Student: The target is dual specificity protein phosphatase 15: MPNHKLPGTLFQVLDGLFLGNIRDSTDKEALQANNITHILSIHDTAREALEGITYLCIQAVDTPYQNITQHFKECIHFIHRCRLDGKCCLVHCLAGVSRSVTVVVAYMMTVTELTCEEALFAVKAARSCANPNLGFQQQLQIFQVTDLTEDISKCVRIRMKLRGQVGCVTKTN
The starting binder is a nanobody: QVQLVESGGGLVQAGGSLRLSCAASGSIANADFLGWYRQAPGKQRELVAAILIGGPTIYADSVKGRFTLSRDNAKNTVYLQMNSLKPEDTAVYYCNVLRIIPYWGQGTQVTVSS

Co-folded model of the target and the binder:
Amino acid sequence: MPNHKLPGTLFQVLDGLFLGNIRDSTDKEALQANNITHILSIHDTAREALEGITYLCIQAVDTPYQNITQHFKECIHFIHRCRLDGKCCLVHCLAGVSRSVTVVVAYMMTVTELTCEEALFAVKAARSCANPNLGFQQQLQIFQVTDLTEDISKCVRIRMKLRGQVGCVTKTN
Amino acid sequence: QVQLVESGGGLVQAGGSLRLSCAASGSIANADFLGWYRQAPGKQRELVAAILIGGPTIYADSVKGRFTLSRDNAKNTVYLQMNSLKPEDTAVYYCNVLRIIPYWGQGTQVTVSS
């Protein structure tokens, strides 16, 4: 059954933020070409596969009952720290369709005021196969009304005070 | 820091047109997200229109066909052309630019009289 023909190309969602599948996560040429220094791996056997990469590994299955919301805060902080430092992050799962997309949608909702549906539309523009399972879509909607509180949004929008540094670095151009 | 200054708001009769401008103090060519939100009295702020990295444009269903979002990268300016205005379009309109973190303008009032 040829149900695993996945796009083999990294897809940029935001500046320095990429989505991909598990093959992308070990494709050293593609990672180097896109200056990927950080990998967020979220799937059922997530592990650090390459040396010289900064990892966040999250164990999660692609089913509607998997609690993925419990991981959003640490995933969002990992992605945002990377981007504030001017570096590039790949977020991936097995197929690059559901789990990784869900994390990226949560991140977009946090740094913008887009709804879940608007953020997912934006992700689909970069990666057309993006399709979180219905349970994850429901969890994103709950996240929109409960966890996108002043605390998370304020930290992200005012440069991640989680470092404890006075005058947090602001990237200017 | 990116500073955003909106202009072009005002009072207009229903059926009329306005063009909002948002001048940025820095380059908008590589922004993650460029757009307009609005907030009517007693309501939550909502997306009106946005240009995304890679080029697609999102419009709220309530403004599709009536509003057009555009940009001029040489002038670092984002425009919102608003045609066929209705009283329900009355709101403060905010320019928003995402460059890693979001930047917001102070807002410009649009009032549509019946």
Where do they meet?

Tutor: On a mostly helical surface of the target, including Arg83, Leu84, Phe121 and Ala122, along with the stretches around Leu14 and Glu113. Numbering runs sequentially along each chain, without an antibody scheme. All structures and binding effects here are computed judgments of a modelled interface, not measurements.

Student: The first step puts tryptophan in place of Leu98 and tyrosine in place of Ile100, in the binder's CDR3. Leu98 touches the target's Val111, and Ile100 its Arg83 and Leu84. What happens?

Tutor: Predicted binding is far weaker, with no reliable placement of the binder. The rings may be too bulky, though either could be responsible.

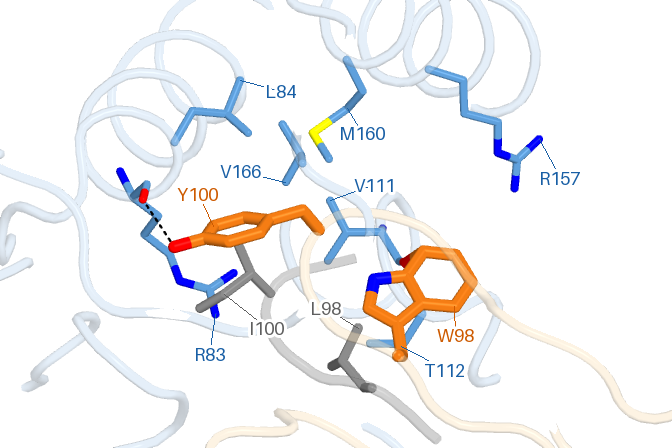
Trp98 and Tyr100 near the target's Val111, Arg83 and Leu84, with old side chains gray, new ones orange and target residues blue. These views use one predicted model apiece and draw its polar contacts as dashes; a bond that most other predictions lack is treated as absent in the text.

Student: What about asparagine in place of Leu52, in CDR2, with leucine in place of Ile100? Leu52 rests on the target's Ala122.

Tutor: The pair is much less likely to bind, by the model, and its position is uncertain. Losing hydrophobic surface at 52 or altering the branching at 100 could spoil the fit.

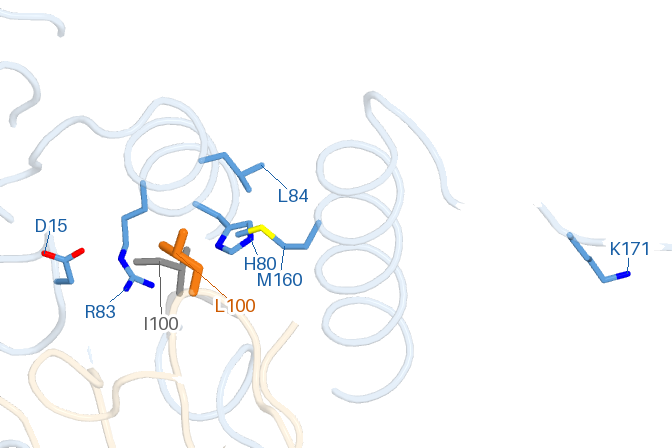
Leucine in place of Ile100, near the target's Arg83 and Leu84.

Student: And leucine in place of Ile58, a CDR2 residue lying against the target's Phe121?

Tutor: That is expected to enhance affinity, and it becomes the incumbent, the design later changes build on. Leu58 touches the target's Glu118 as well as Phe121, and the binder shifts so that its Ile53 reaches the target's Gln12 and Val13. Branching one carbon farther from the backbone probably lets the side chain settle better.

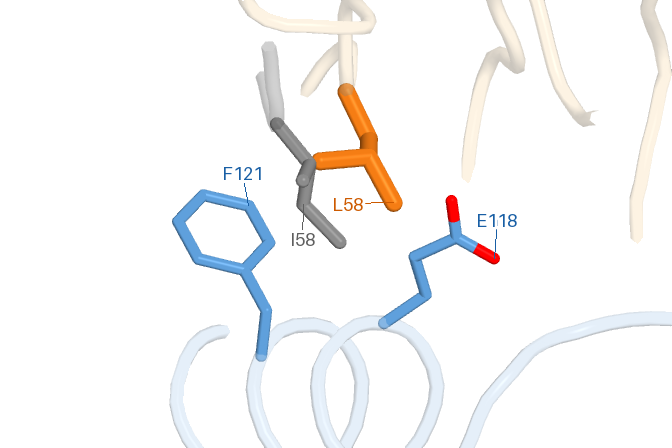
Leucine in place of Ile58, beside the target's Glu118 and Phe121.

Student: Next is lysine in place of Asp32, with isoleucine in place of Leu98. Asp32, in CDR1, touches the target's Leu14, hydrogen-bonds to its Asp15 backbone and forms a salt bridge with its Arg83.

Tutor: This is predicted to impair binding severely, and no dependable pose emerges. Lysine would put a positive charge beside that arginine, a plausible cause, but Ile98 may contribute.

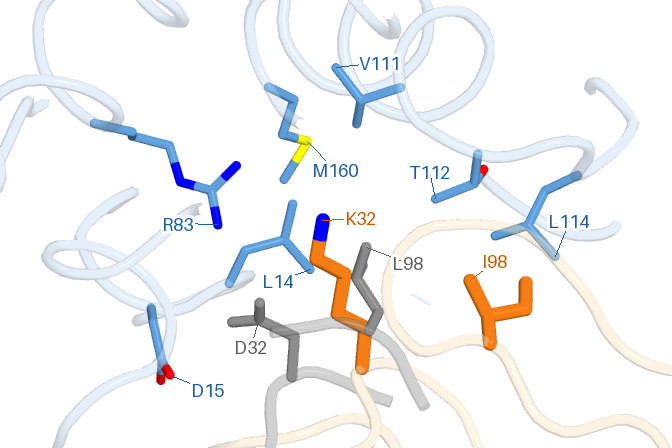
Lys32 and Ile98 with the target's Asp15, Arg83 and Val111.

Student: How does valine in place of Ile101 fare? That CDR3 residue contacts the target's Met160.

Tutor: Predicted binding is about the same, so the incumbent stays. Val101 lies against the target's Arg157 and Arg159 instead, while the binder's Phe33 picks up the target's Leu14 and Met108. The Met160 contact appears dispensable.

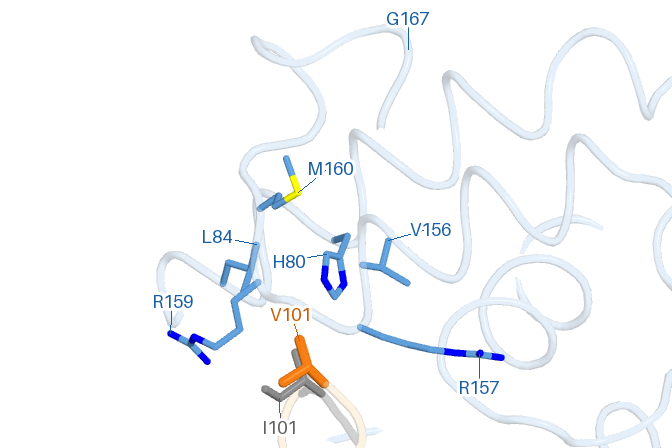
Valine in place of Ile101, near the target's Arg157, Arg159 and Met160.

Student: Suppose glutamate goes in place of Asp32, the partner of the target's Arg83, again with isoleucine in place of Leu98, the partner of its Val111?

Tutor: Expected affinity drops sharply. In a shifted pose, Glu32 keeps aspartate's contacts, but its longer side chain brings negative charge near the target's Asp15. Ile98 moves to the target's Thr112. Repulsion may matter, yet both changes at 32 come with Ile98, which could explain both losses.

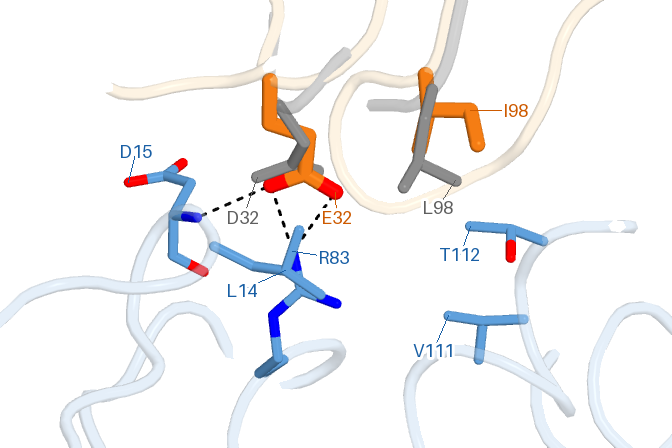
Glu32 and Ile98 among the target's Asp15, Arg83, Val111 and Thr112.

Student: Now valine in place of Pro56, in CDR2, and valine in place of Ile100. In the incumbent, Pro56 only grazes the target's Ala125, while Ile100 sits on its Arg83 and Leu84.

Tutor: The design is about as likely to bind, by the model, and is not kept. Val56 packs against Ala125 and Val100 retains both partners, but the binder moves and its Ile53 leaves the target's Gln12 and Val13. Gains and losses may cancel.

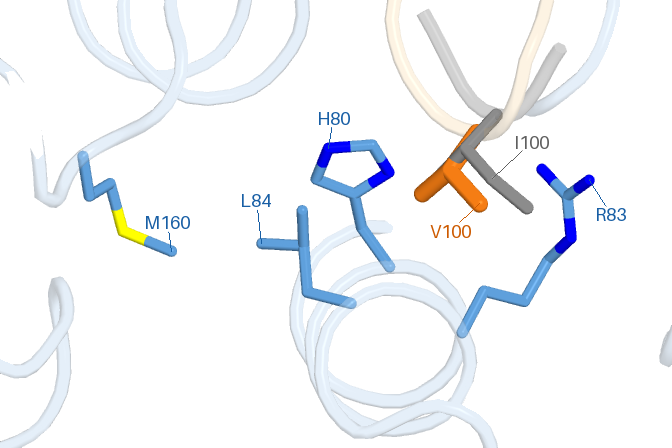
Valine in place of Ile100, by the target's Arg83 and Leu84.

Student: What of leucine in place of Pro102, a CDR3 residue that just brushes the target's Val111?

Tutor: Predicted binding is much weaker. Leu102 meets the target's Thr112, the pose moves, and the binder's Ile53 loses the target's Gln12 and Val13. The previous step sheds those contacts without net cost, so I suspect proline's rigid ring matters for holding the loop's shape.

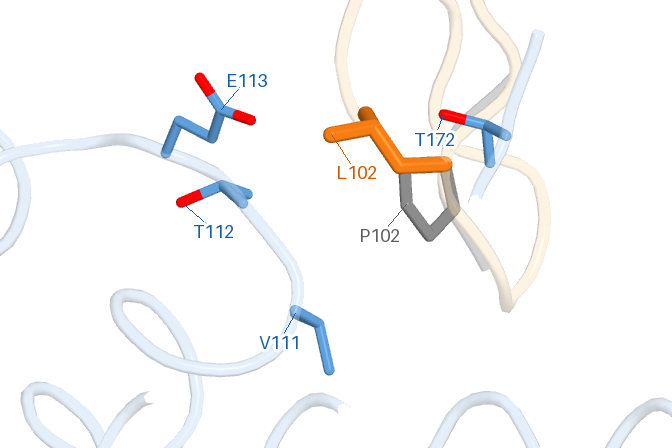
Leucine in place of Pro102, near the target's Val111 and Thr112.

Student: And phenylalanine in place of Tyr103, in CDR3, which has no lasting contact with the target?

Tutor: Expected affinity is essentially unchanged, and the incumbent stands. Phe103 makes no consistent contact either, so the hydroxyl seems unnecessary.

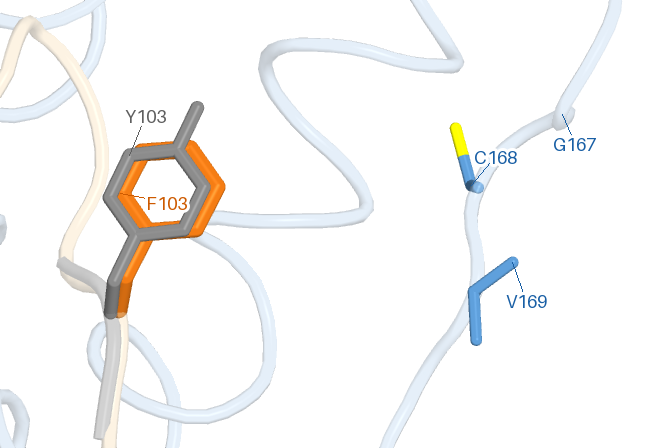
Phenylalanine in place of Tyr103, with the target's Gly167, Cys168 and Val169.

Student: Then comes glutamine in place of that same Tyr103, plus valine in place of Pro56, at the edge of the target's Ala125.

Tutor: Together they are predicted to impair binding greatly. Val56 contacts Ala125, and Gln103 finds no stable partner. As the pose shifts, the binder's Leu58 gains the target's Leu114 and its Ile101 gains Leu84, but its Leu52 loses Ala122 and its Ile53 loses Gln12 and Val13. Val56 is tolerated in an earlier pair, so suspicion falls on Gln103. A ring there may support the loop, though its contacts offer no explanation.

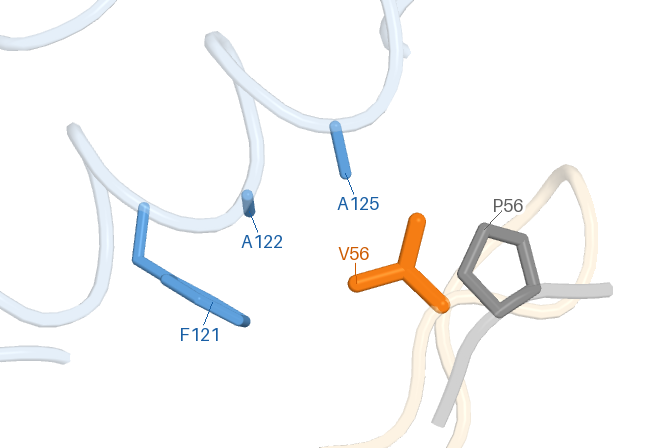
Valine in place of Pro56, near the target's Phe121, Ala122 and Ala125.

Student: What about alanine in place of Leu52 and phenylalanine in place of Leu58? The former covers the target's Ala122, the latter its Glu118 and Phe121.

Tutor: That design is far less likely to bind, by the model. Ala52 hardly reaches Ala122, while Phe58 adds it to the existing partners. The binder shifts, and its framework Leu47 comes off the target's Leu114. A gap at 52, crowding at 58, or both could be the cause.

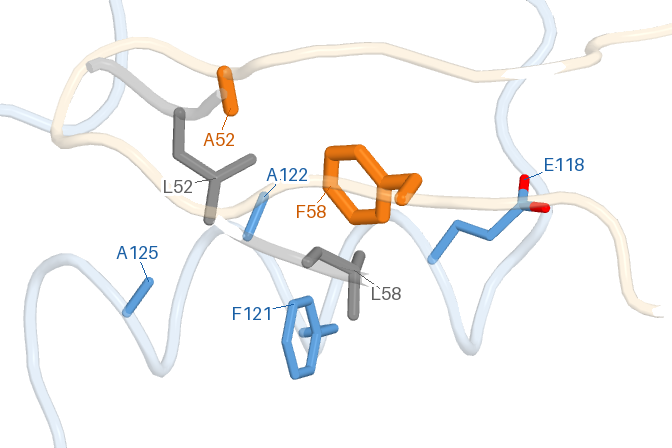
Ala52 and Phe58 facing the target's Glu118, Phe121 and Ala122.

Student: And tyrosine in place of Ile100, on the target's Arg83 and Leu84, with methionine in place of Tyr103, which has no regular partner?

Tutor: This is expected to reduce affinity heavily, and the binder has no trustworthy pose. It repeats two suspects, a ring added at 100 and one removed at 103, without separating them.

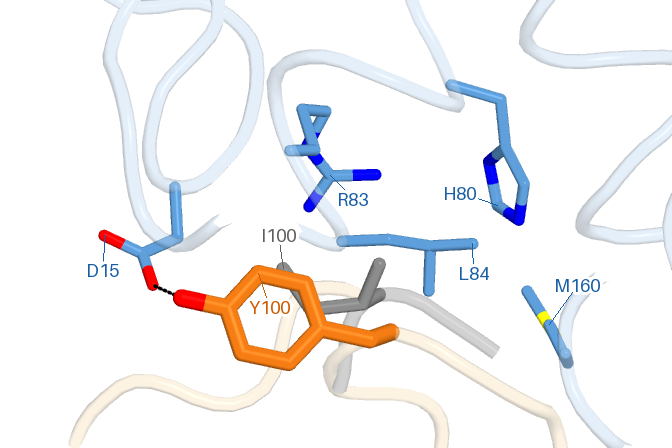
Tyrosine in place of Ile100, near the target's His80, Arg83 and Leu84.

Student: Next, methionine in place of Phe33, in CDR1, and tyrosine in place of Leu52. These touch the target's Leu114 and Ala122, respectively.

Tutor: Predicted binding is stronger, making this the incumbent. Met33 keeps Leu114. Tyr52 packs against the target's Val13, Met108 and Ala122 and hydrogen-bonds to the backbones of Val13 and Ala122, while the binder shifts and its Ile53 lets go of Val13. Tyrosine seems suited to a greasy spot with backbone groups within reach of its hydroxyl. Flexible methionine may help make room, so the credit belongs to the pair.

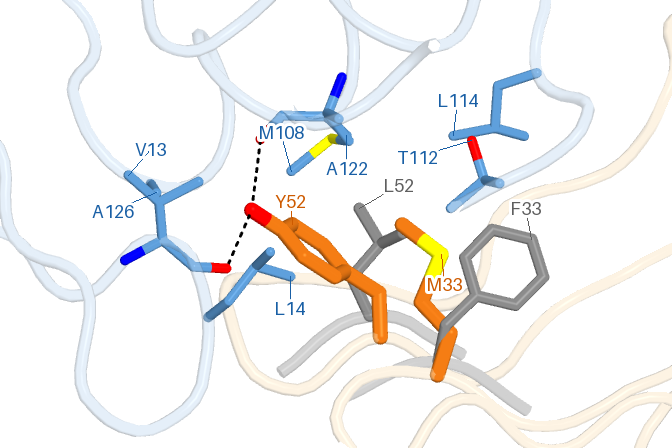
Met33 and Tyr52 among the target's Val13, Met108, Leu114 and Ala122.

Student: What if aspartate goes in place of Tyr52, with all those contacts to the target's Val13, Met108 and Ala122?

Tutor: Predicted binding becomes far weaker, with no credible pose. Aspartate is probably too short to bridge those residues and costly to bury among nonpolar side chains. That fits the poor showing of the pairs containing Asn52 or Ala52.

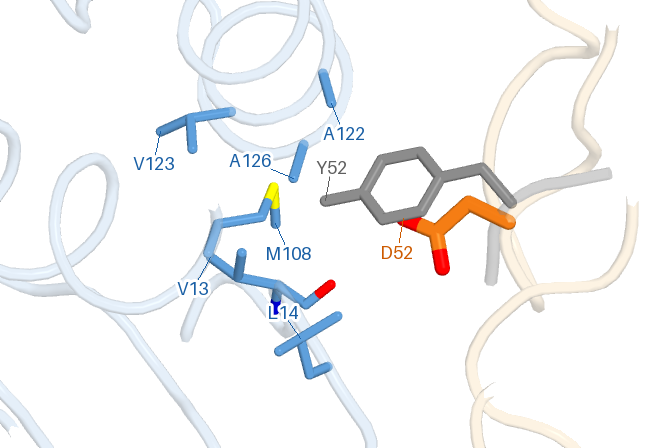
Aspartate in place of Tyr52, laid onto the earlier design's pose near the target's Val13, Met108 and Ala122.

Student: And isoleucine in place of Thr57, a CDR2 residue without a steady target contact, with valine in place of Ile100, against the target's Arg83 and Leu84?

Tutor: Expected affinity holds about level, so neither is carried forward. Ile57 still lacks a consistent partner, and Val100 keeps both contacts. Valine branches next to the backbone as isoleucine does, which may be why it fits.

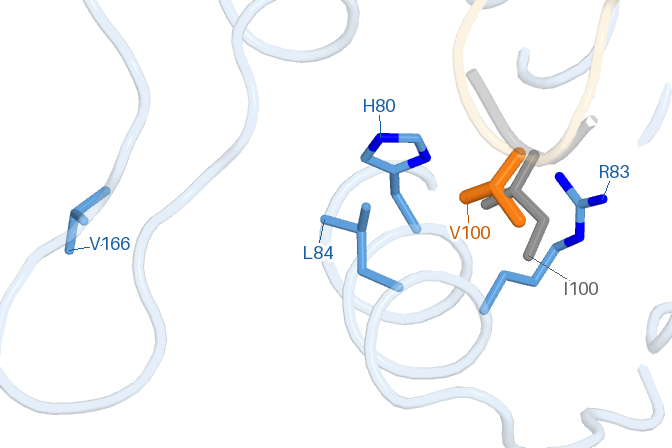
Valine in place of Ile100, alongside the target's His80, Arg83 and Leu84.

Student: Which design comes out best overall?

Tutor: The one carrying Met33, Tyr52 and Leu58. Its modelled interface is confident, and it is far more likely to bind than the start, by the model. Its sequence is: QVQLVESGGGLVQAGGSLRLSCAASGSIANADMLGWYRQAPGKQRELVAAIYIGGPTLYADSVKGRFTLSRDNAKNTVYLQMNSLKPEDTAVYYCNVLRIIPYWGQGTQVTVSS

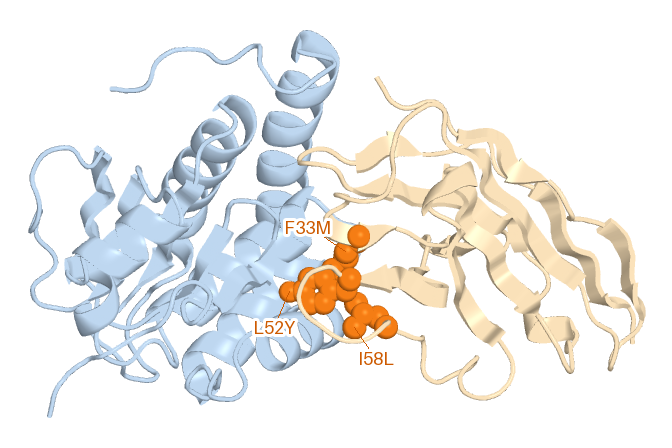
The whole final complex, with the target pale blue, the binder pale orange and side chains that differ from the start as orange spheres.

Student: So what does this target want from a binder?

Tutor: The predictions favor tyrosine at binder position 52, spanning the target's Val13, Met108 and Ala122, together with methionine at 33 on its Leu114. They prefer leucine at 58 against its Phe121, and accept isoleucine or valine at 100 on its Arg83 and Leu84. They support keeping Asp32 for the salt bridge and Leu98 on the target's Val111, though neither is changed alone.

The remaining contacts go untested: the binder's Ile53 lies on the target's Leu14 and Asp15, and its Leu47 on Leu114 and Glu118. Its framework Tyr37 and Trp104 flank the target's Glu113, which forms a salt bridge with the binder's Arg45.

The clearest things to avoid are aspartate at 52 and leucine in place of Pro102. On evidence from paired changes only, the predictions also disfavor other small residues at 52, large rings at 58, 98 or 100, and loss of the aromatic ring at 103.